A phenylalanine, set in a loop rich in glycine and proline, lay at the centre of the site that an antibody Fv was designed to recognise on a Ycfa family protein. All structures and binding effects here are a model's plausible estimates, not measurements.

Target sequence: MSNKLLPVPRRELIRRLGKLGFVGPFPGAGHEYMSRGLLEVRIPNPHGSDISTALLQKILKRAGISREEWFDTD

Starting design: VH: QVQLQQSGPELVRPGVSVKISCKGSGYTFTSGQMHWVKQSHAESLEWIGVILPRSGLTNYNQKFKDKATMTVDISSSTAYLELARLTSEDSAIYYCARLYGYTGALDYWGQGTLVTVSS VL: DIVMTQTPKFLLVSAGDKVTITCKASQSVRKYVTWYQQKPGQSPKLLIYYASNRHTGVPDRFTGSGYGTDFTFTISTVQAEDLAVYFCQQFISKPWTFGGGTKVEIK

Predicted structure:
């Protein structure tokens, strides 16, 4: 059974995406992104806050990452 | 242990082509990016381009677009750089280098392949 | 293309000296600067990424700083094994470009 997603710091999101084969972050127009092949995922630009669970869920869906894959990177 | 093992040195005449290989091991070859860099002398590094091993897509430095062709063979975990119509200006050491993870940087480099073009 | 102007081109120093190398970009590259070390007969090795972050295993005598156009790389107390050519590199835009290198030699 998957557990509820928790907020994460931006640095932690980047590290865990790296474990899942994404590379970067790279400069973009107004935001950084990480990529895996042709798939590009915008990395939120927080101002001291964690990335919310709602935003994390959107990121993971766009990245094609299952909850199981995400929890395996912790 | 990550390794990028390149093919051996090439001594060739002007006008021919060479194909350099770069075999990756110790990591998932289809993850990240493979870059190629030319070193003409100790203080001259030039970015040739990048290939995405998963898709085969490339982006070339325009300076090298008519000189270099990058390809991959996923089944052998090997990237290739082909250099066409060689001249003495192509004499250099050529490196493959991977970009992987979150550093945004070339974290492992092959040992280099010396190409010498002589008449 | 973004030109990375690296100075000095050559340093002859004694062990224990502080080494300072600068890179100036022809236009802003923000934080997107990497520093590499290339020892004699070896391939380049990643030292510093995003201008100031040490790569895993890099000794803390190596530091980087800067933002925009002006970047500094420092070896606080140089050691004999630090004999190398050092390169800065920008990756804000393609083609990616390198500085001209700084050769550091130890007396």
């Amino acid at each position: 059974m998957s557990n509820k997603l928790l907020p994460v710091p931006r640095r932690e999101l980047i590290r865990r995406l790296g474990k899942l084969g994404f590379v970067g972050p790279f400069p973009g127009a107004g935001h950084e992104y990480m990529s895996r092949g042709l798939l590009e995922v915008r990395i939120p630009n927080p101002h001291g806050s964690d990335i919310s669970t709602a935003l994390l869920q959107k990121i993971l869906k766009r990245a094609g990452i299952s909850r199981e894959e995400w929890f395996d990177t912790d | 242990q990550v390794q990028l093992q390149q093919s051996g040195p090439e001594l060739v005449r002007p006008g021919v082509s060479v194909k350099i290989s770069c075999k990756g091991s110790g990591y998932t070859f289809t993850s990240g990016q493979m870059h190629w860099v030319k070193q003409s002398h100790a203080e001259s590094l030039e970015w040739i381009g990048v290939i995405l091993p998963r898709s085969g897509l490339t982006n070339y430095n325009q300076k090298f677009k008519d000189k270099a062709t990058m390809t991959v063979d996923i089944s052998s975990s090997t990237a290739y750089l082909e250099l066409a119509r060689l001249t003495s200006e192509d004499s250099a050491i050529y490196y493959c280098a991977r970009l992987y993870g979150y550093t945004g940087a070339l974290d492992y480099w092959g040992q280099g392949t010396l190409v010498t073009v002589s008449s | 293309d973004i030109v990375m102007t690296q100075t000095p081109k050559f340093l002859l120093v004694s062990a224990g000296d502080k080494v300072t190398i600068t890179c100036k970009a022809s236009q802003s590259v923000r934080k997107y600067v990497t520093w590499y070390q290339q020892k004699p007969g070896q391939s380049p090795k990643l030292l510093i990424y995003y201008a100031s972050n040490r790569h895993t295993g890099v000794p803390d005598r190596f530091t980087g700083s800067g933002y925009g156009t002006d970047f500094t790389f420092t070896i606080s107390t140089v050691q004999a094994e630090d004999l190398a050519v050092y390169f800065c590199q920008q990756f804000i835009s393609k083609p990616w470009t390198f500085g001209g290198g700084t050769k550091v030699e130890i007396k």

Numbering runs sequentially along each chain. At the start, target Phe26 lay against heavy-chain Leu99 and light-chain Trp96, while heavy-chain Gly101 and Gly104 formed backbone hydrogen bonds with target Gly24. Each round was compared with the baseline, the best design up to that point.

Round 1 concerned heavy-chain methionine 34 to threonine, with light-chain tyrosine 32 to phenylalanine and isoleucine 92 to leucine. Together they hurt predicted binding severely. No reliable complex emerged. Phenylalanine lacks the hydroxyl that probably bonded Tyr32 to target Glu32, but Ile92 had touched target Pro27 and Met34 may have supported the fold, so the cause stayed open.

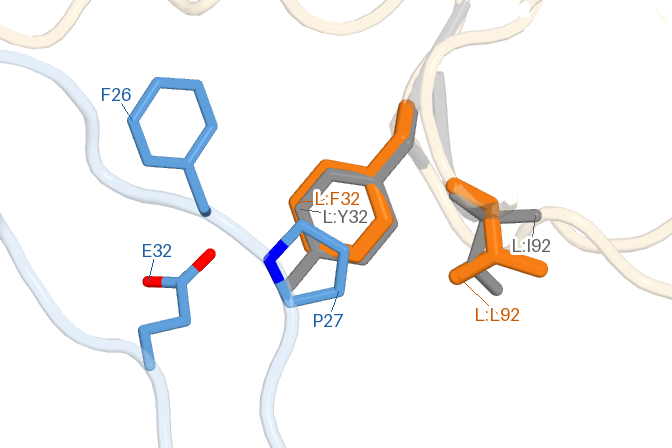
Light-chain tyrosine 32 to phenylalanine and isoleucine 92 to leucine on the earlier pose, with old side chains gray, new ones orange and target Phe26, Pro27 and Glu32 blue. The close-ups each come from a single predicted structure, whose polar contacts are dashed; the description keeps to bonds found in a majority of the models.

In round 2, the effect of heavy-chain leucine 52 to glutamine, glycine 101 to alanine and tyrosine 102 to glutamine was to weaken modelled binding greatly. Leu52 had rested on target Gly37, and Tyr102 on Ile14 and Arg15 of the target helix. The variant could not be placed with confidence.

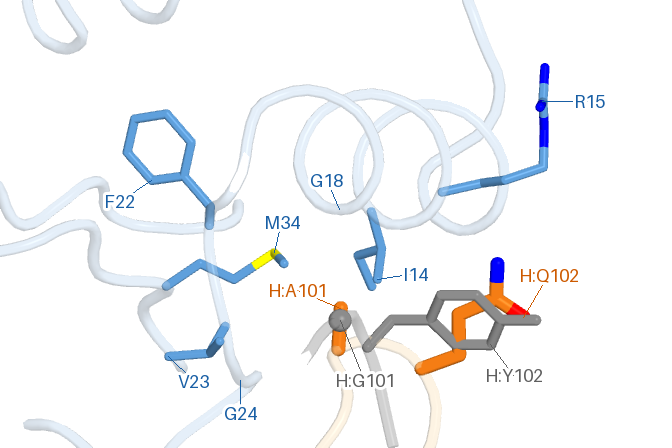
Heavy-chain glycine 101 to alanine and tyrosine 102 to glutamine beside target Ile14, Arg15 and Gly24.

With heavy-chain glycine 101 to alanine alone, the round 3 binder was predicted to hold far more loosely. No dependable pose preserved the bond to target Gly24. Alanine restricts the backbone, which may have disturbed CDR-H3 in its starting form.

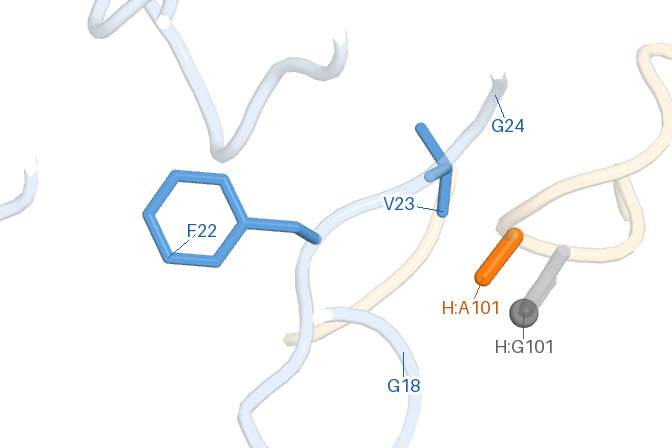
Heavy-chain glycine 101 to alanine, overlaid on the earlier pose near target Gly18 and Gly24.

When round 4 introduced heavy-chain leucine 99 to isoleucine and tyrosine 102 to arginine, plus light-chain tyrosine 32 to arginine, computed affinity fell sharply. The pose became uncertain. Leu99 had covered target Val23 and Phe26, where altered branching may have fitted poorly, and heavy-chain Arg102 may have repelled target Arg15.

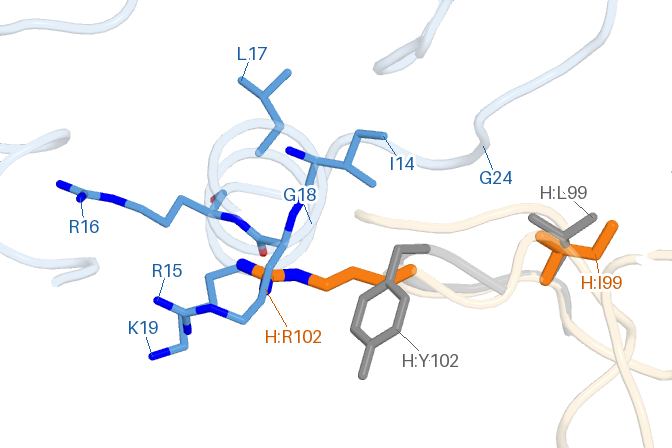
Heavy-chain tyrosine 102 to arginine and leucine 99 to isoleucine, overlaid near target Ile14, Arg15 and Gly24.

Round 5 involved heavy-chain serine 31 to aspartate, glycine 32 to alanine and leucine 99 to tryptophan, which badly harmed predicted binding. The two CDR-H1 residues had only grazed target Gly21 and Val23. Tryptophan may have crowded target Phe26, though no trustworthy structure was available to show it.

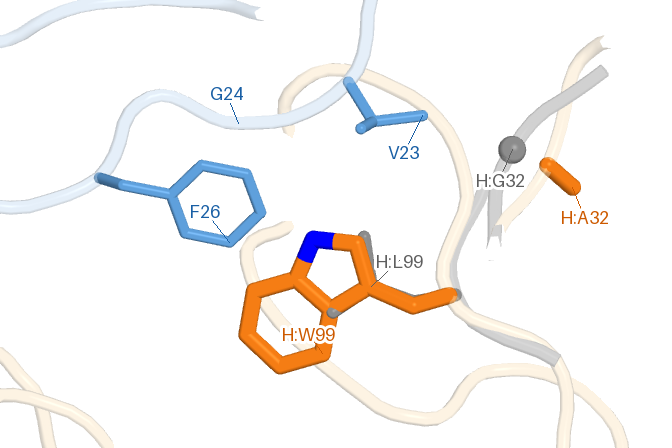
Heavy-chain leucine 99 to tryptophan and glycine 32 to alanine, overlaid near target Val23 and Phe26.

In round 6, heavy-chain leucine 52 to phenylalanine, leucine 99 to isoleucine and threonine 103 to proline greatly weakened expected binding. The set added bulk beside target Gly37, reshaped a contact with target Phe26 and stiffened CDR-H3 near target Gly24. With the complex unresolved, these effects could not be separated.

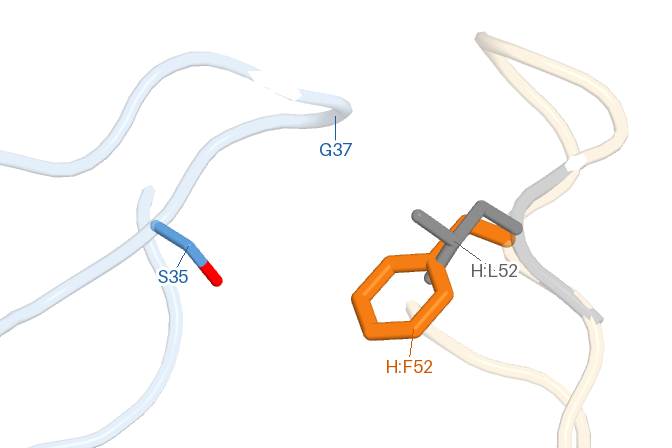
Heavy-chain leucine 52 to phenylalanine, overlaid near target Ser35 and Gly37.

Carrying light-chain lysine 31 to histidine, tyrosine 50 to leucine and isoleucine 92 to valine, the round 7 binder was modelled as binding far more loosely. It found no settled position, perhaps for want of the Lys31 salt bridge to target Glu32 and the Tyr50 hydrogen bond to the backbone of target Pro25.

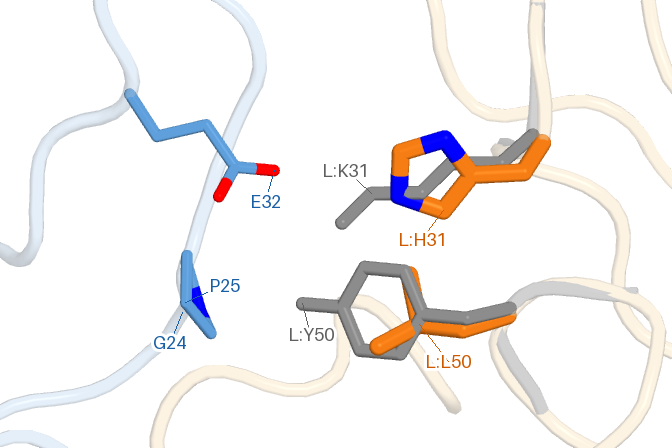
Light-chain tyrosine 50 to leucine and lysine 31 to histidine, overlaid near target Pro25 and Glu32.

With heavy-chain glycine 104 to proline introduced in round 8, predicted affinity rose. This CDR-H3 position gave up its backbone hydrogen bond to target Gly24 and instead laid its ring against target Gly24, Pro25 and Phe26. Light-chain Tyr50 lost its close fit with target Pro25. Added nonpolar contact and a stiffer loop probably outweighed both losses, and Pro104 entered the baseline.

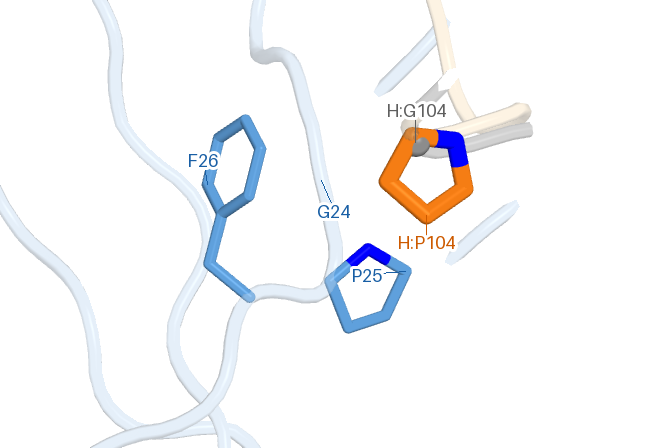
Heavy-chain glycine 104 to proline beside target Gly24, Pro25 and Phe26.

Round 9 concerned heavy-chain proline 104 to serine, which hurt computed binding. Serine hydrogen-bonded to the backbone of target Gly24 and Pro25 and still met Phe26. Light-chain Tyr50 regained its fit, while light-chain Lys31 came near the similarly charged target Arg10. Polar bonds here seemed to be worth less than the rigid ring.

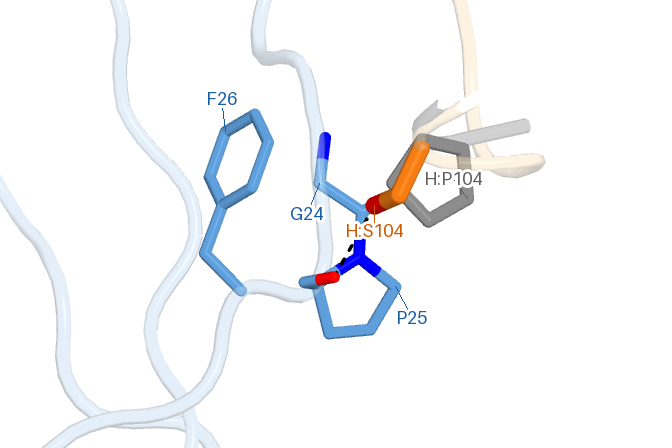
Heavy-chain proline 104 to serine beside target Gly24, Pro25 and Phe26.

In round 10, the effect of heavy-chain tyrosine 102 to glutamine was to weaken predicted binding. The aromatic ring had leaned on target Ile14 and Arg15, whereas glutamine only brushed them and the neighbouring loop. Lost contact with the helix was the likely cost.

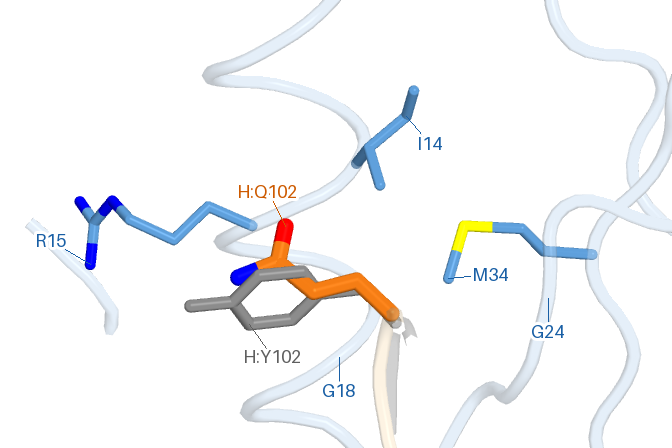
Heavy-chain tyrosine 102 to glutamine beside target Ile14, Arg15 and Gly24.

With heavy-chain proline 104 to leucine, the round 11 binder was expected to hold far more loosely. No credible complex replaced the snug fit on target Gly24 to Phe26. Leucine is also nonpolar, which suggested that proline's compactness or backbone constraint mattered.

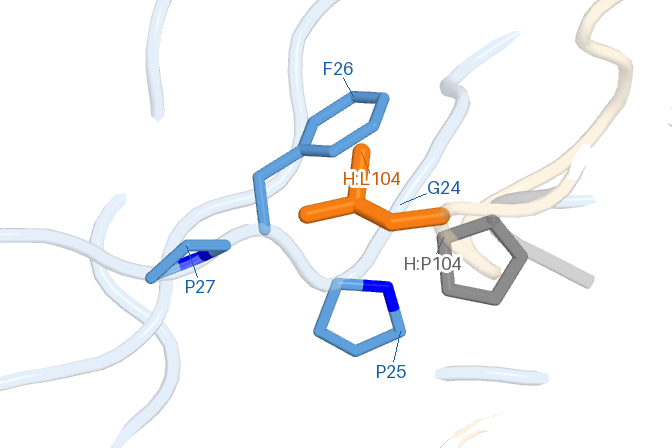
Heavy-chain proline 104 to leucine, overlaid near target Gly24, Pro25 and Phe26.

After round 12 introduced heavy-chain leucine 99 to alanine, with light-chain tyrosine 32 to glutamate and isoleucine 92 to glutamine, modelled affinity dropped steeply. Placement was unreliable. The changes presumably stripped nonpolar cover from target Val23, Phe26 and Pro27 and set a negative charge near target Glu32.

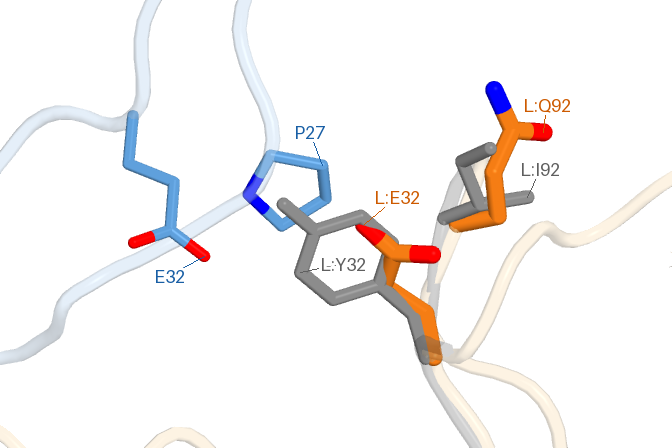
Light-chain tyrosine 32 to glutamate and isoleucine 92 to glutamine, overlaid near target Pro27 and Glu32.

Round 13 involved only heavy-chain leucine 99 to arginine, which severely harmed predicted binding. No convincing pose remained. Target Val23 and Phe26 offer a greasy surface, probably ill suited to a long side chain whose charge is costly to bury.

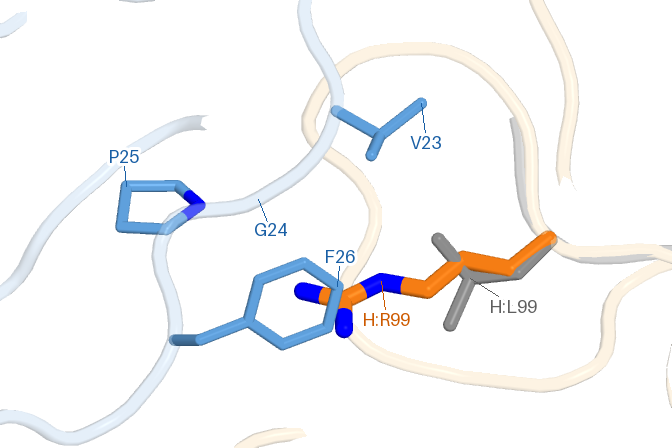
Heavy-chain leucine 99 to arginine, overlaid near target Val23 and Phe26.

In round 14, heavy-chain tyrosine 102 to glutamate and proline 104 to glycine, with light-chain tryptophan 96 to tyrosine, greatly weakened computed binding. The arrangement was left in doubt. Two partners of target Phe26 shrank while the ring against the target helix was removed, so no single change could be blamed.

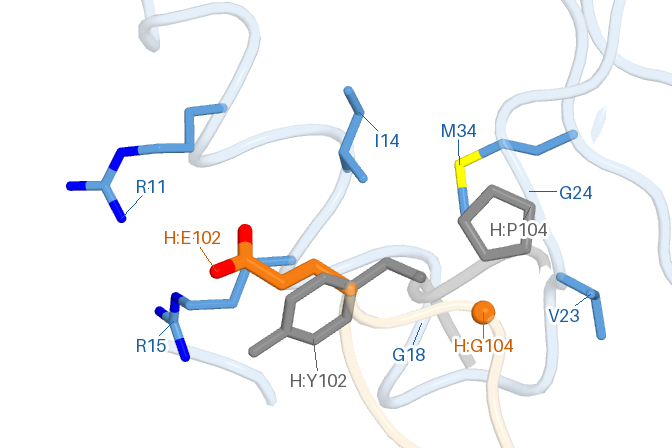
Heavy-chain tyrosine 102 to glutamate and proline 104 to glycine beside target Ile14, Arg15 and Gly24.

Bearing heavy-chain glutamine 33 to leucine, with light-chain tyrosine 32 to phenylalanine and tyrosine 50 to arginine, the round 15 binder was predicted to bind far more loosely. Gln33 had contacted target Val23, and the tyrosines had hydrogen-bonded to target Glu32 and Pro25. Losing both hydroxyls may have contributed, but no clear pose showed this.

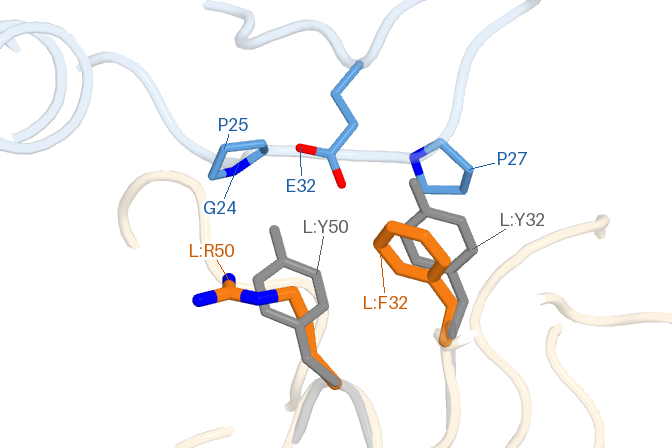
Light-chain tyrosine 32 to phenylalanine and tyrosine 50 to arginine, overlaid near target Pro25, Pro27 and Glu32.

With heavy-chain leucine 52 to glutamine, glycine 101 to alanine and tyrosine 102 to glutamine introduced in round 16, predicted affinity rose, and all three joined the baseline. Gln52 in CDR-H2 stayed against target Gly37 and added a hydrogen bond to its backbone. Ala101 kept the bond to target Gly24 and reached target Gly18, where the absence of a side chain leaves room for a methyl group. Gln102 only skimmed the target.

The same set had fared very badly in round 2, when heavy-chain position 104 was glycine, so Pro104 may have shaped the loop to accept it. Because Gln102 alone had been unfavorable, the gain presumably required Gln52, Ala101 or both.

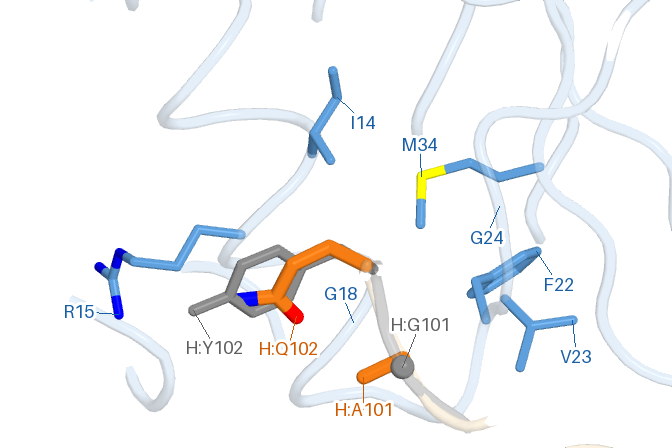
Heavy-chain tyrosine 102 to glutamine and glycine 101 to alanine beside target Ile14, Arg15, Gly18 and Gly24.

Round 17 concerned heavy-chain alanine 101 to aspartate, which hurt modelled binding. Contacts with target Gly18 and Gly24 persisted and so did not explain the decline. Partial burial of an unpaired charge was one possibility.

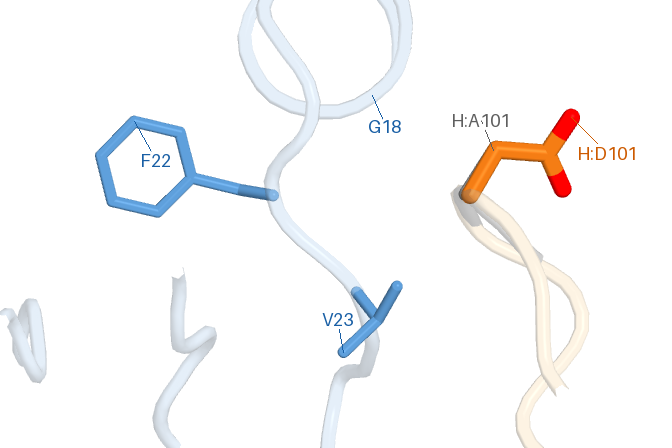
Heavy-chain alanine 101 to aspartate beside target Gly18, Phe22 and Val23.

In round 18, light-chain tyrosine 32 to proline greatly weakened predicted binding. The binder could no longer be placed reliably. Proline offers neither the aromatic face that had met target Pro27 nor a hydroxyl for target Glu32, and it may have distorted CDR-L1.

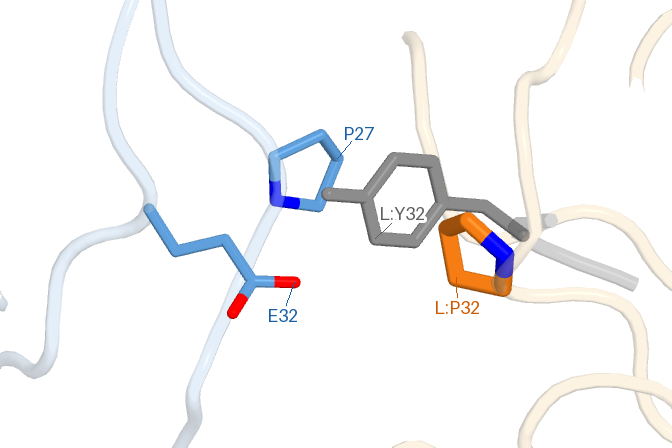
Light-chain tyrosine 32 to proline, overlaid near target Pro27 and Glu32.

The best design came from round 16. It carried heavy-chain Gln52, Ala101, Gln102 and Pro104 with an unchanged light chain, and was predicted to bind far better than the start, through a confidently modelled interface.

Final design: VH: QVQLQQSGPELVRPGVSVKISCKGSGYTFTSGQMHWVKQSHAESLEWIGVIQPRSGLTNYNQKFKDKATMTVDISSSTAYLELARLTSEDSAIYYCARLYAQTPALDYWGQGTLVTVSS VL: DIVMTQTPKFLLVSAGDKVTITCKASQSVRKYVTWYQQKPGQSPKLLIYYASNRHTGVPDRFTGSGYGTDFTFTISTVQAEDLAVYFCQQFISKPWTFGGGTKVEIK

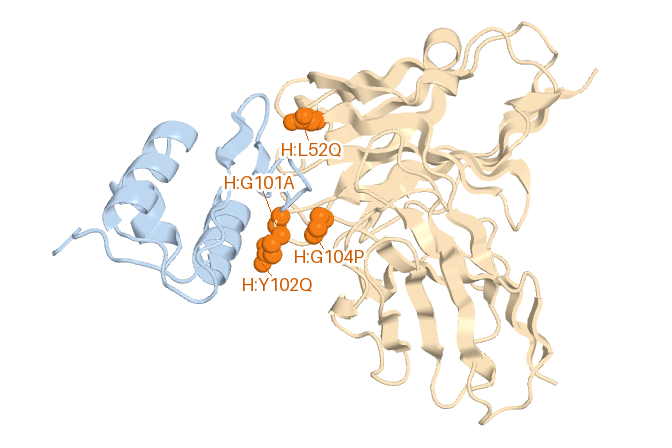
The final complex, with the target pale blue, the binder pale orange and side chains differing from the start as orange spheres.

Overall, the predictions favored close nonpolar cover of the target loop from Val23 to Pro27. That meant aliphatic heavy-chain Leu99, compact heavy-chain Pro104 and aromatic light-chain Trp96 around target Phe26, with light-chain Tyr32, Phe91 and Ile92 against target Pro27. With Pro104 present, they favored a heavy-chain combination that included a small, uncharged residue at 101 and a hydrogen-bonding glutamine at 52. The retained polar contacts, whose separate value was not isolated, ran from light-chain Lys31 and Tyr32 to target Glu32 and from light-chain Tyr50 to target Pro25. The predictions disfavored arginine at heavy-chain 99, aspartate at 101, serine or leucine at 104, glutamine at 102 on its own, and proline at light-chain 32.